The surface covered by this nanobody was helical, mixing arginines and glutamates with nonpolar side chains, and belonged to a DUF4254 domain-containing protein from a Gammaproteobacteria bacterium. All structures and outcomes here came from comparing computed models, and none was measured.

Target: MPASPSRFRQFRADIRRLIAEIENCMHARPQESDREYSLQVEVFEERCNHAERLAQEIAKDEQTLWGLRDGDARRLQDSLRLSLDYFRPEGRSDG

Starting binder: DVQLVESGGGLVQPGGSLRLSCAASGRPSRVWVAGWFRQAPGKAREFVVAIDSLGEITDAVSLEGRFTISRDNAKNTVYLQINSLRPEDTAVYYCASESGYDDGDRPSESTYKYWGQGTLVTVSS

Structure prediction before any mutation:
């Protein structure tokens, strides 16, 4: 059986997918001028910048640094999921 | 709708250095992937270097690290630093960007949806 991708590579793929999904949700949602929306855009941008820094740090020595930073990676991924939850269209009614 | 505009091309001496810029407009506050390609007269366009949305760089092995990509997200601008210029580096240099959704093959032209007009670099002996 072929070997699974490394956990760092899975982390990178998952984060890129999350960011793309959030951007798609933002694009589909009409631009709003309220204070909450503007704040959430800024929070998302900060989370993207954080993701870039963390990925670059781990890439310097993946074998050593993934084990030291995987908790940070999970917390960052969870924070991006909060952004996704905000930007998703409001949940569907139970019908 | 994304537009890419390259600048910084010109005539340089062998051994010199040059920095090309690629400014993106129409792009919202999104993480994006950028690449540089070049086309010498009479030759196929070839991959130079790319940087992805998380900062991972992919270089063409044949260029021996003389080409350095960097990104300034605040300005929506990507740079290509070309060092130790040689006459064979003479080409039109193109900036390209992918949709950011596709994890495609970065040296492949088909990965990139948006392309600039190109900027000419001439290295004369």
């Amino acid at each position: 059986m072929p070997a699974s991708p490394s956990r760092f590579r899975q982390f990178r793929a998952d984060i890129r997918r999350l960011i793309a999904e959030i951007e798609n949700c933002m694009h589909a949602r009409p631009q709003e001028s309220d204070r909450e929306y503007s704040l959430q855009v800024e929070v998302f941008e900060e989370r993207c910048n954080h993701a870039e820094r963390l990925a670059q740090e781990i890439a310097k020595d993946e074998q050593t640094l993934w084990g030291l930073r995987d908790g940070d990676a999970r917390r960052l991924q969870d924070s991006l999921r909060l952004s996704l939850d905000y930007f998703r269209p409001e949940g569907r009614s139970d019908g | 709708d994304v537009q890419l505009v390259e600048s910084g091309g010109g005539l340089v001496q062998p051994g010199g250095s040059l920095r090309l810029s690629c400014a993106a407009s129409g792009r919202p506050s999104r993480v994006w992937v950028a690449g540089w390609f070049r086309q010498a007269p009479g030759k196929a366009r070839e991959f130079v270097v790319a940087i992805d949305s998380l900062g991972e760089i992919t270089d063409a092995v044949s260029l021996e690290g003389r080409f350095t990509i960097s990104r300034d997200n605040a300005k929506n601008t990507v740079y290509l630093q070309i060092n130790s210029l040689r006459p064979e580096d003479t080409a039109v240099y193109y900036c390209a960007s992918e949709s950011g959704y596709d994890d495609g093959d970065r040296p492949s032209e088909s990965t990139y949806k948006y392309w600039g007009q190109g900027t000419l670099v001439t290295v004369s002996s």

Numbering is sequential along each chain, not an antibody scheme. At the start, binder L54 in CDR2 lay against target R12, I15, R16, A51 and A55. Binder D52 and E56 formed salt bridges with target R12, while binder S53 and D103 engaged target R16. Each step changed the reference, the best binder so far, and was judged against it.

The V31H+L54K+E56D variant was predicted to bind far worse. Binder V31 had rested on target I19, L54 among nonpolar groups and E56 against target R12, but the variant could not be placed reliably. Burying a lysine beside arginines was one plausible cost.

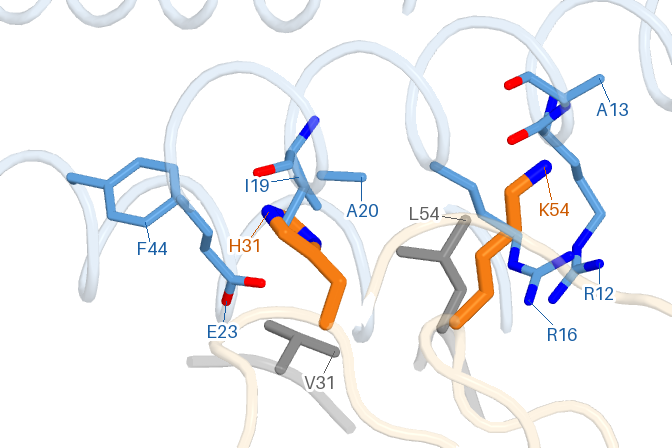
L54K and V31H overlaid on the reference pose near target R12, R16 and I19, with old side chains gray, new ones orange and target residues blue. The close-ups each come from a single predicted structure, whose polar contacts are dashed; a bond that most other predictions lack is treated as absent in the text.

When the binder took on R30K+L54I+E98L, its modelled engagement was severely impaired, and no dependable pose emerged. Binder R30 had only grazed target E23 and E45, and E98 had no lasting contact. Suspicion therefore fell on position 54, where isoleucine, branching nearer the backbone, may have fitted poorly.

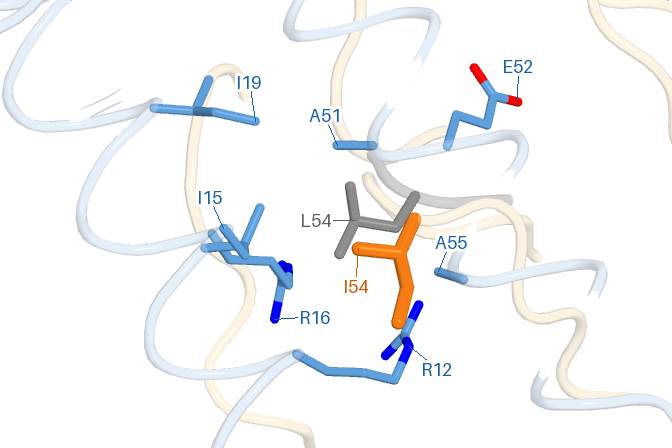
L54I overlaid on the reference pose among target I15, A51 and A55.

L54A+E56D+G100M was predicted to make a far looser binder, whose position was uncertain. Alanine lacked the reach that had brought binder L54 to target I15 and A51. Shortening the acid beside target R12, or enlarging the previously uninvolved binder G100, could also have mattered.

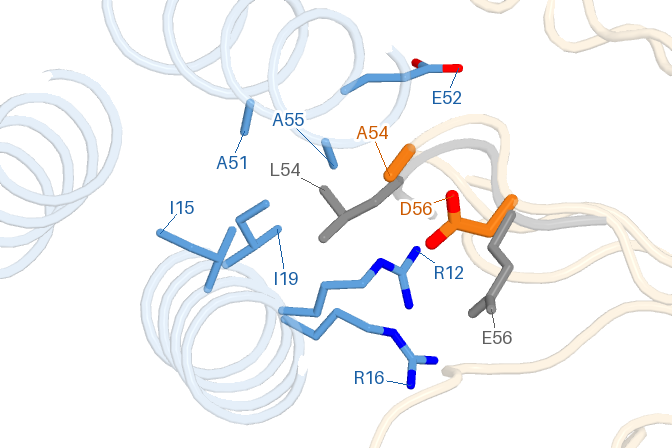
L54A and E56D overlaid on the reference pose near target R12, I15 and A51.

With S29N+L54I+G55D, the binder was expected to bind far less avidly. Again it found no trustworthy placement. Binder S29 had brushed target E23, and binder G55 target R12, E52 and Q56. An aspartate there might have repelled target E52, though replacement of the binder's leucine was the recurring feature.

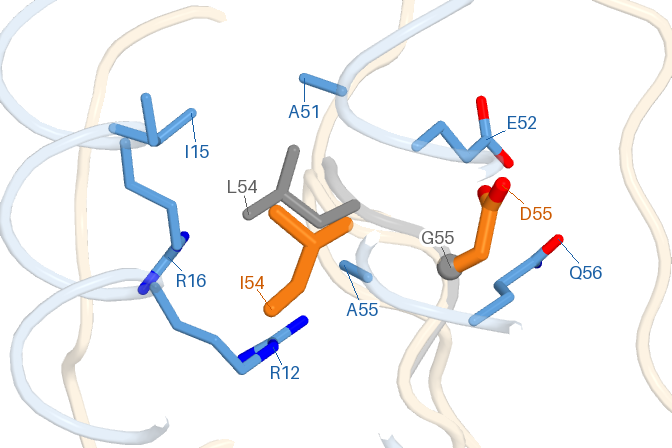
L54I and G55D overlaid on the reference pose near target R12, E52 and Q56.

The computed affinity conferred by K113D trailed that of the reference. Neither side chain at this CDR3 position held on to the target, and binder E56 even gained a salt bridge to target R9. The contacts did not explain the loss.

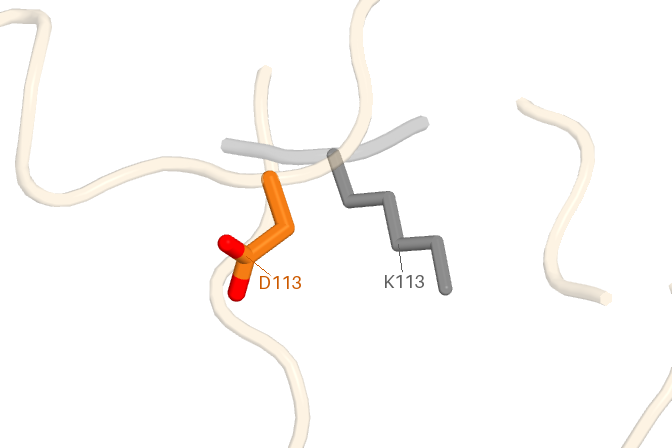
K113D, with no target residue close enough to draw.

The modelled interaction with the S53I variant benefited, and it became the reference. Serine's hydrogen bond to target R16 gave way to packing against target R16 and I19, and the backbone of binder L54 bonded to target Q56. These gains apparently outweighed lost contacts at binder V31, D52 and Y101. Arginine's hydrocarbon stem can accept a nonpolar neighbour despite its charged tip.

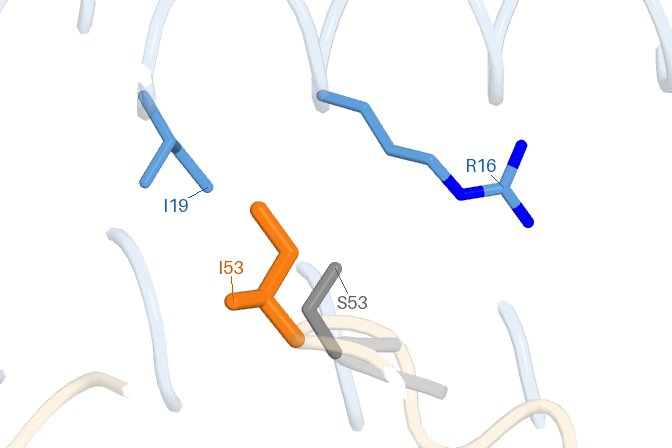
S53I beside target R16 and I19.

The D102F variant bound about equally in the prediction and was not kept. Binder D102 in CDR3 had formed a salt bridge with target R16, whereas phenylalanine found no steady partner. The pose shifted, bringing binder W32 onto target R16 and I19, which perhaps offset this and other lost contacts.

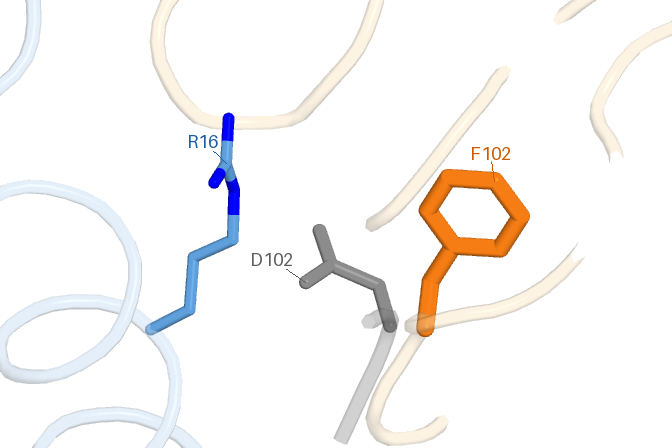
D102F near target R16.

Once the binder took on P28I+I53S+E98I, its predicted engagement was enhanced, making this the reference. Position 28 left target M26 and H27, the restored serine bonded to target R16, and position 98 still lacked a regular partner. As the pose moved, binder R30 in CDR1 gained a backbone hydrogen bond to target E23, packing against target C48 and a salt bridge to target E52. That rearrangement may have supplied the gain, but no single change could be credited.

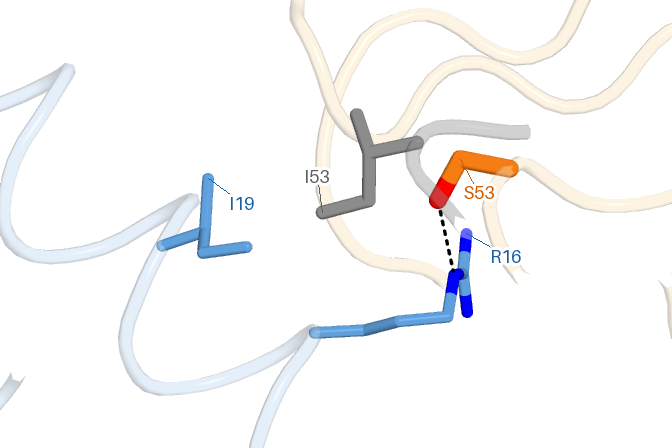
I53S beside target R16 and I19.

R30F made a far looser binder, according to the model. The arginine had paired with target E45 and E52 and hydrogen-bonded to target N49. Phenylalanine kept the backbone bond to target E23 and touched target I19 and C48, while binder S53 lost its hydrogen bond. This lone change suggested that nonpolar packing could not replace a charged group in this acidic patch.

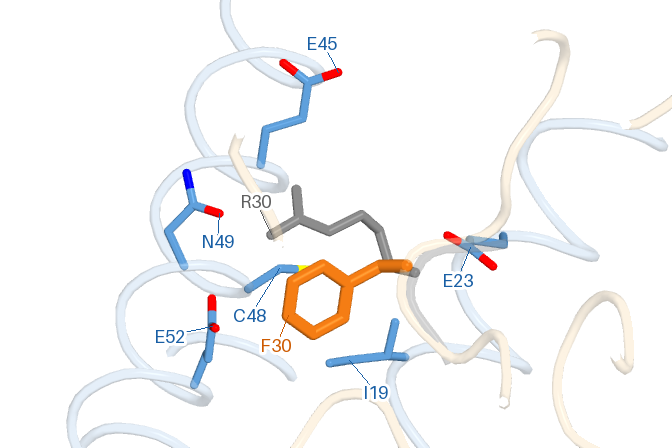
R30F among target E45, C48, N49 and E52.

With V31T+L54F+D102T, the binder was predicted to hold on far less avidly. Binder T31 lost valine's contact with target A20, and binder T102 lost the salt bridge to target R16, although binder F54 additionally reached target A55 and Q56. Wider contact did not ensure a better result: the ring's bulk or a polar group at position 31 may have been costly.

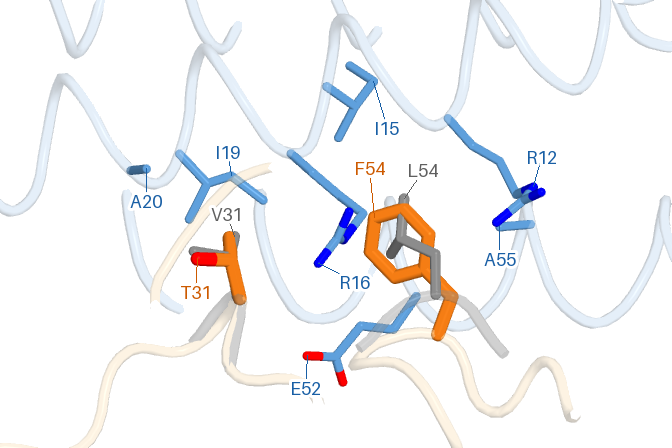
L54F and V31T near target R16, I19, A20 and A55.

The predicted affinity conferred by I28P+S99G+S108P fell far below the reference's. None of these positions touched the target consistently, before or after. Yet binder V31 lost its hold on target R16, even as salt bridges appeared elsewhere. Proline restricts a backbone and glycine frees it, so altered loop shape was a possible cause.

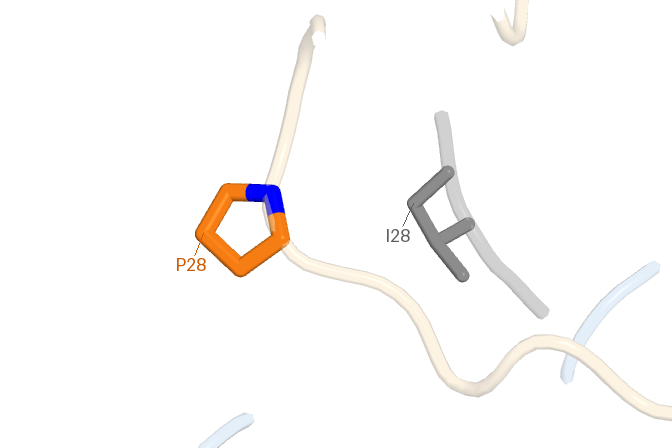
I28P, with the old binder overlaid on the new pose and no target residue close enough to draw.

The computed interaction with the D102S variant was essentially unaffected, and the reference stayed. Serine gave up the salt bridge to target R16 without replacing it. As with D102F, that bridge appeared dispensable, perhaps because pairing charges barely repaid the cost of removing their water.

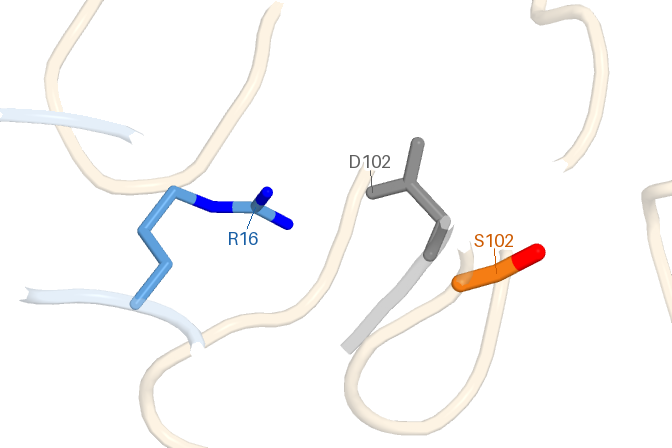
D102S near target R16.

The S29T+V31T+S108D variant was predicted to bind much worse. Position 29 lost its hydrogen bond to target E23, and position 31 its backbone bond and packing with target R16. Binder S53 and D102 also released that arginine, while position 108 remained without a steady contact. A disturbed CDR1 seemed a reasonable explanation.

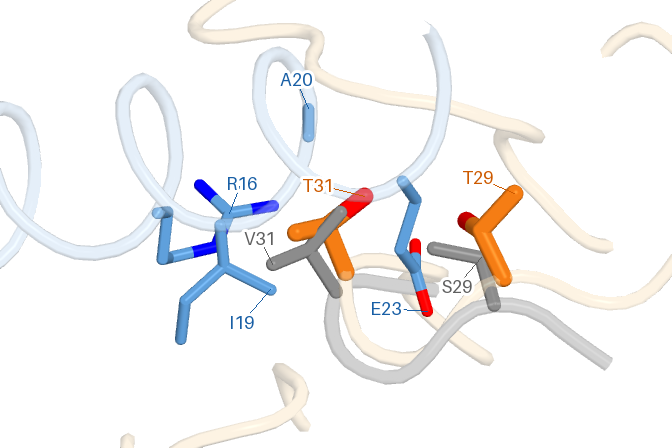
V31T and S29T near target R16, I19, A20 and E23.

When the binder took on V31M+S53H+R106E, its expected engagement was greatly impaired, leaving no credible pose. Binder R106 had sat near the like-charged target R16, so an acid there might have helped. However, binder V31 and S53 had both bonded to that arginine, and their larger replacements may have crowded it.

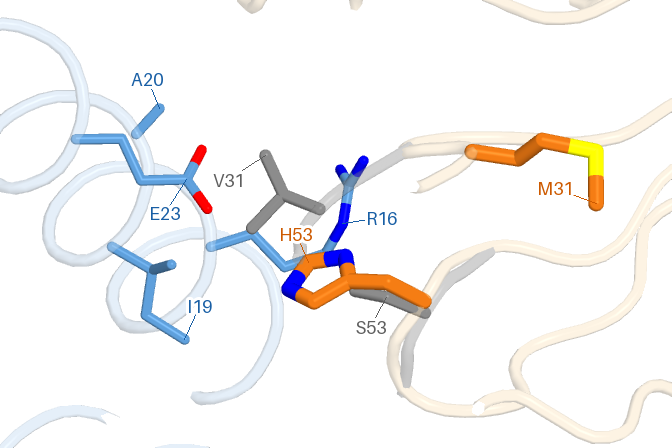
V31M and S53H overlaid on the reference pose near target R16 and I19.

S29L+V33L+L54F was predicted to make a much looser binder, which could not be positioned with confidence. Leucine could not reproduce serine's side-chain hydrogen bond to target E23, and phenylalanine again replaced the well-surrounded binder L54. Binder V33 had only skimmed target R16. Their separate costs remained unknown.

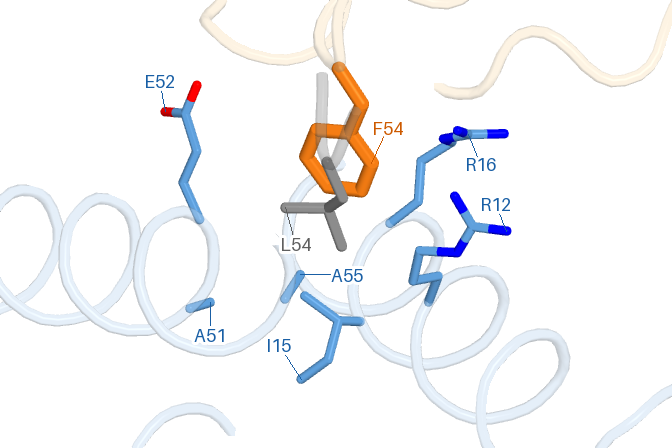
L54F among target R12, I15, R16 and A51.

With E56D+S99N+D102S, the binder was expected to bind more avidly, and it became the reference. The shorter acid at position 56 kept the salt bridges to target R9 and R12 and now nestled against both. Binder N99 and S102 had no persistent contacts. Since D102S alone had been neutral, the gain plausibly involved E56D, S99N or the combination. E56D had previously appeared only alongside replacements of binder L54, which may have masked its effect.

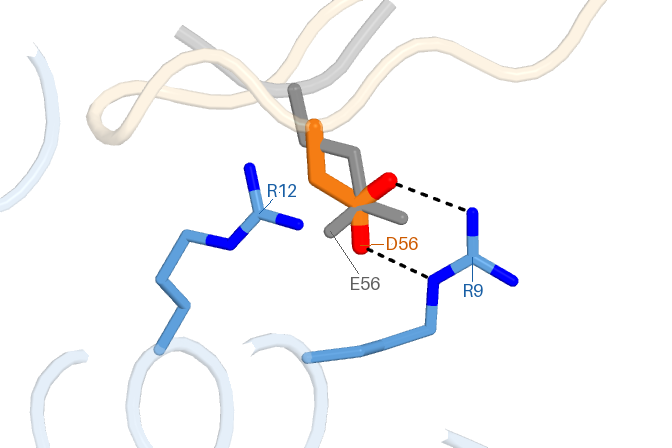
E56D beside target R9 and R12.

The modelled affinity conferred by R27D+S29T+Y101V lagged far behind the reference's. Position 27 left target H27, and position 29 touched target E23 without its hydrogen bond. Binder Y101 had lain across target A13, R16 and R17, hydrogen-bonding to the last, whereas valine merely touched target R17 and A20. Any of these losses could have contributed.

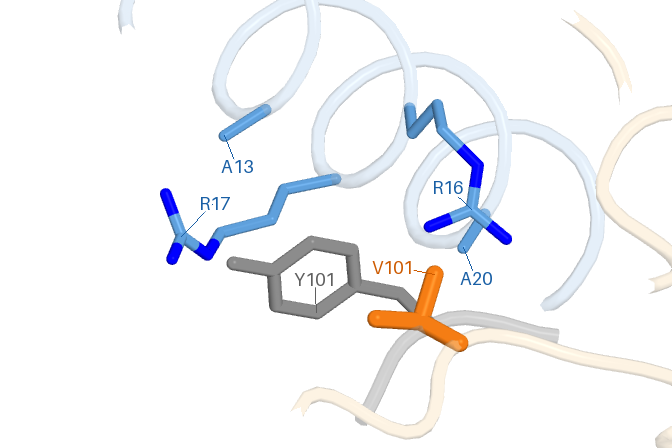
Y101V near target A13, R16, R17 and A20.

The best design overall carried P28I+E56D+E98I+S99N+D102S. It had a confidently modelled interface and was predicted to bind far better than the start.

Final binder: DVQLVESGGGLVQPGGSLRLSCAASGRISRVWVAGWFRQAPGKAREFVVAIDSLGDITDAVSLEGRFTISRDNAKNTVYLQINSLRPEDTAVYYCASINGYSDGDRPSESTYKYWGQGTLVTVSS

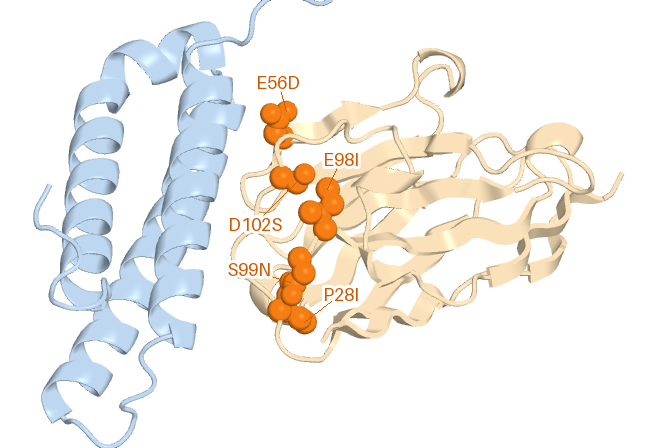
The final complex, with the target pale blue, the binder pale orange and side chains differing from the start as orange spheres.

The predictions favored a binder that matched each region of this surface. The clearest case was arginine at binder position 30, facing target E45, N49 and E52. On the basic side, the best design set binder D56 against target R9 and R12, and binder D52 against target R16. Combined changes gave less direct support for leucine at binder position 54 against target I15, A51 and A55, valine at 31 over target I19 and A20, serine at 29 bonding to target E23, and tyrosine at 101 across target A13, R16 and R17. An acid at binder position 102 appeared optional. The predictions disfavored R30F, K113D and every combination that replaced binder S29, V31 or L54, and they argued for care with loop residues that made no direct contact, since changing these could accompany either gains or large losses.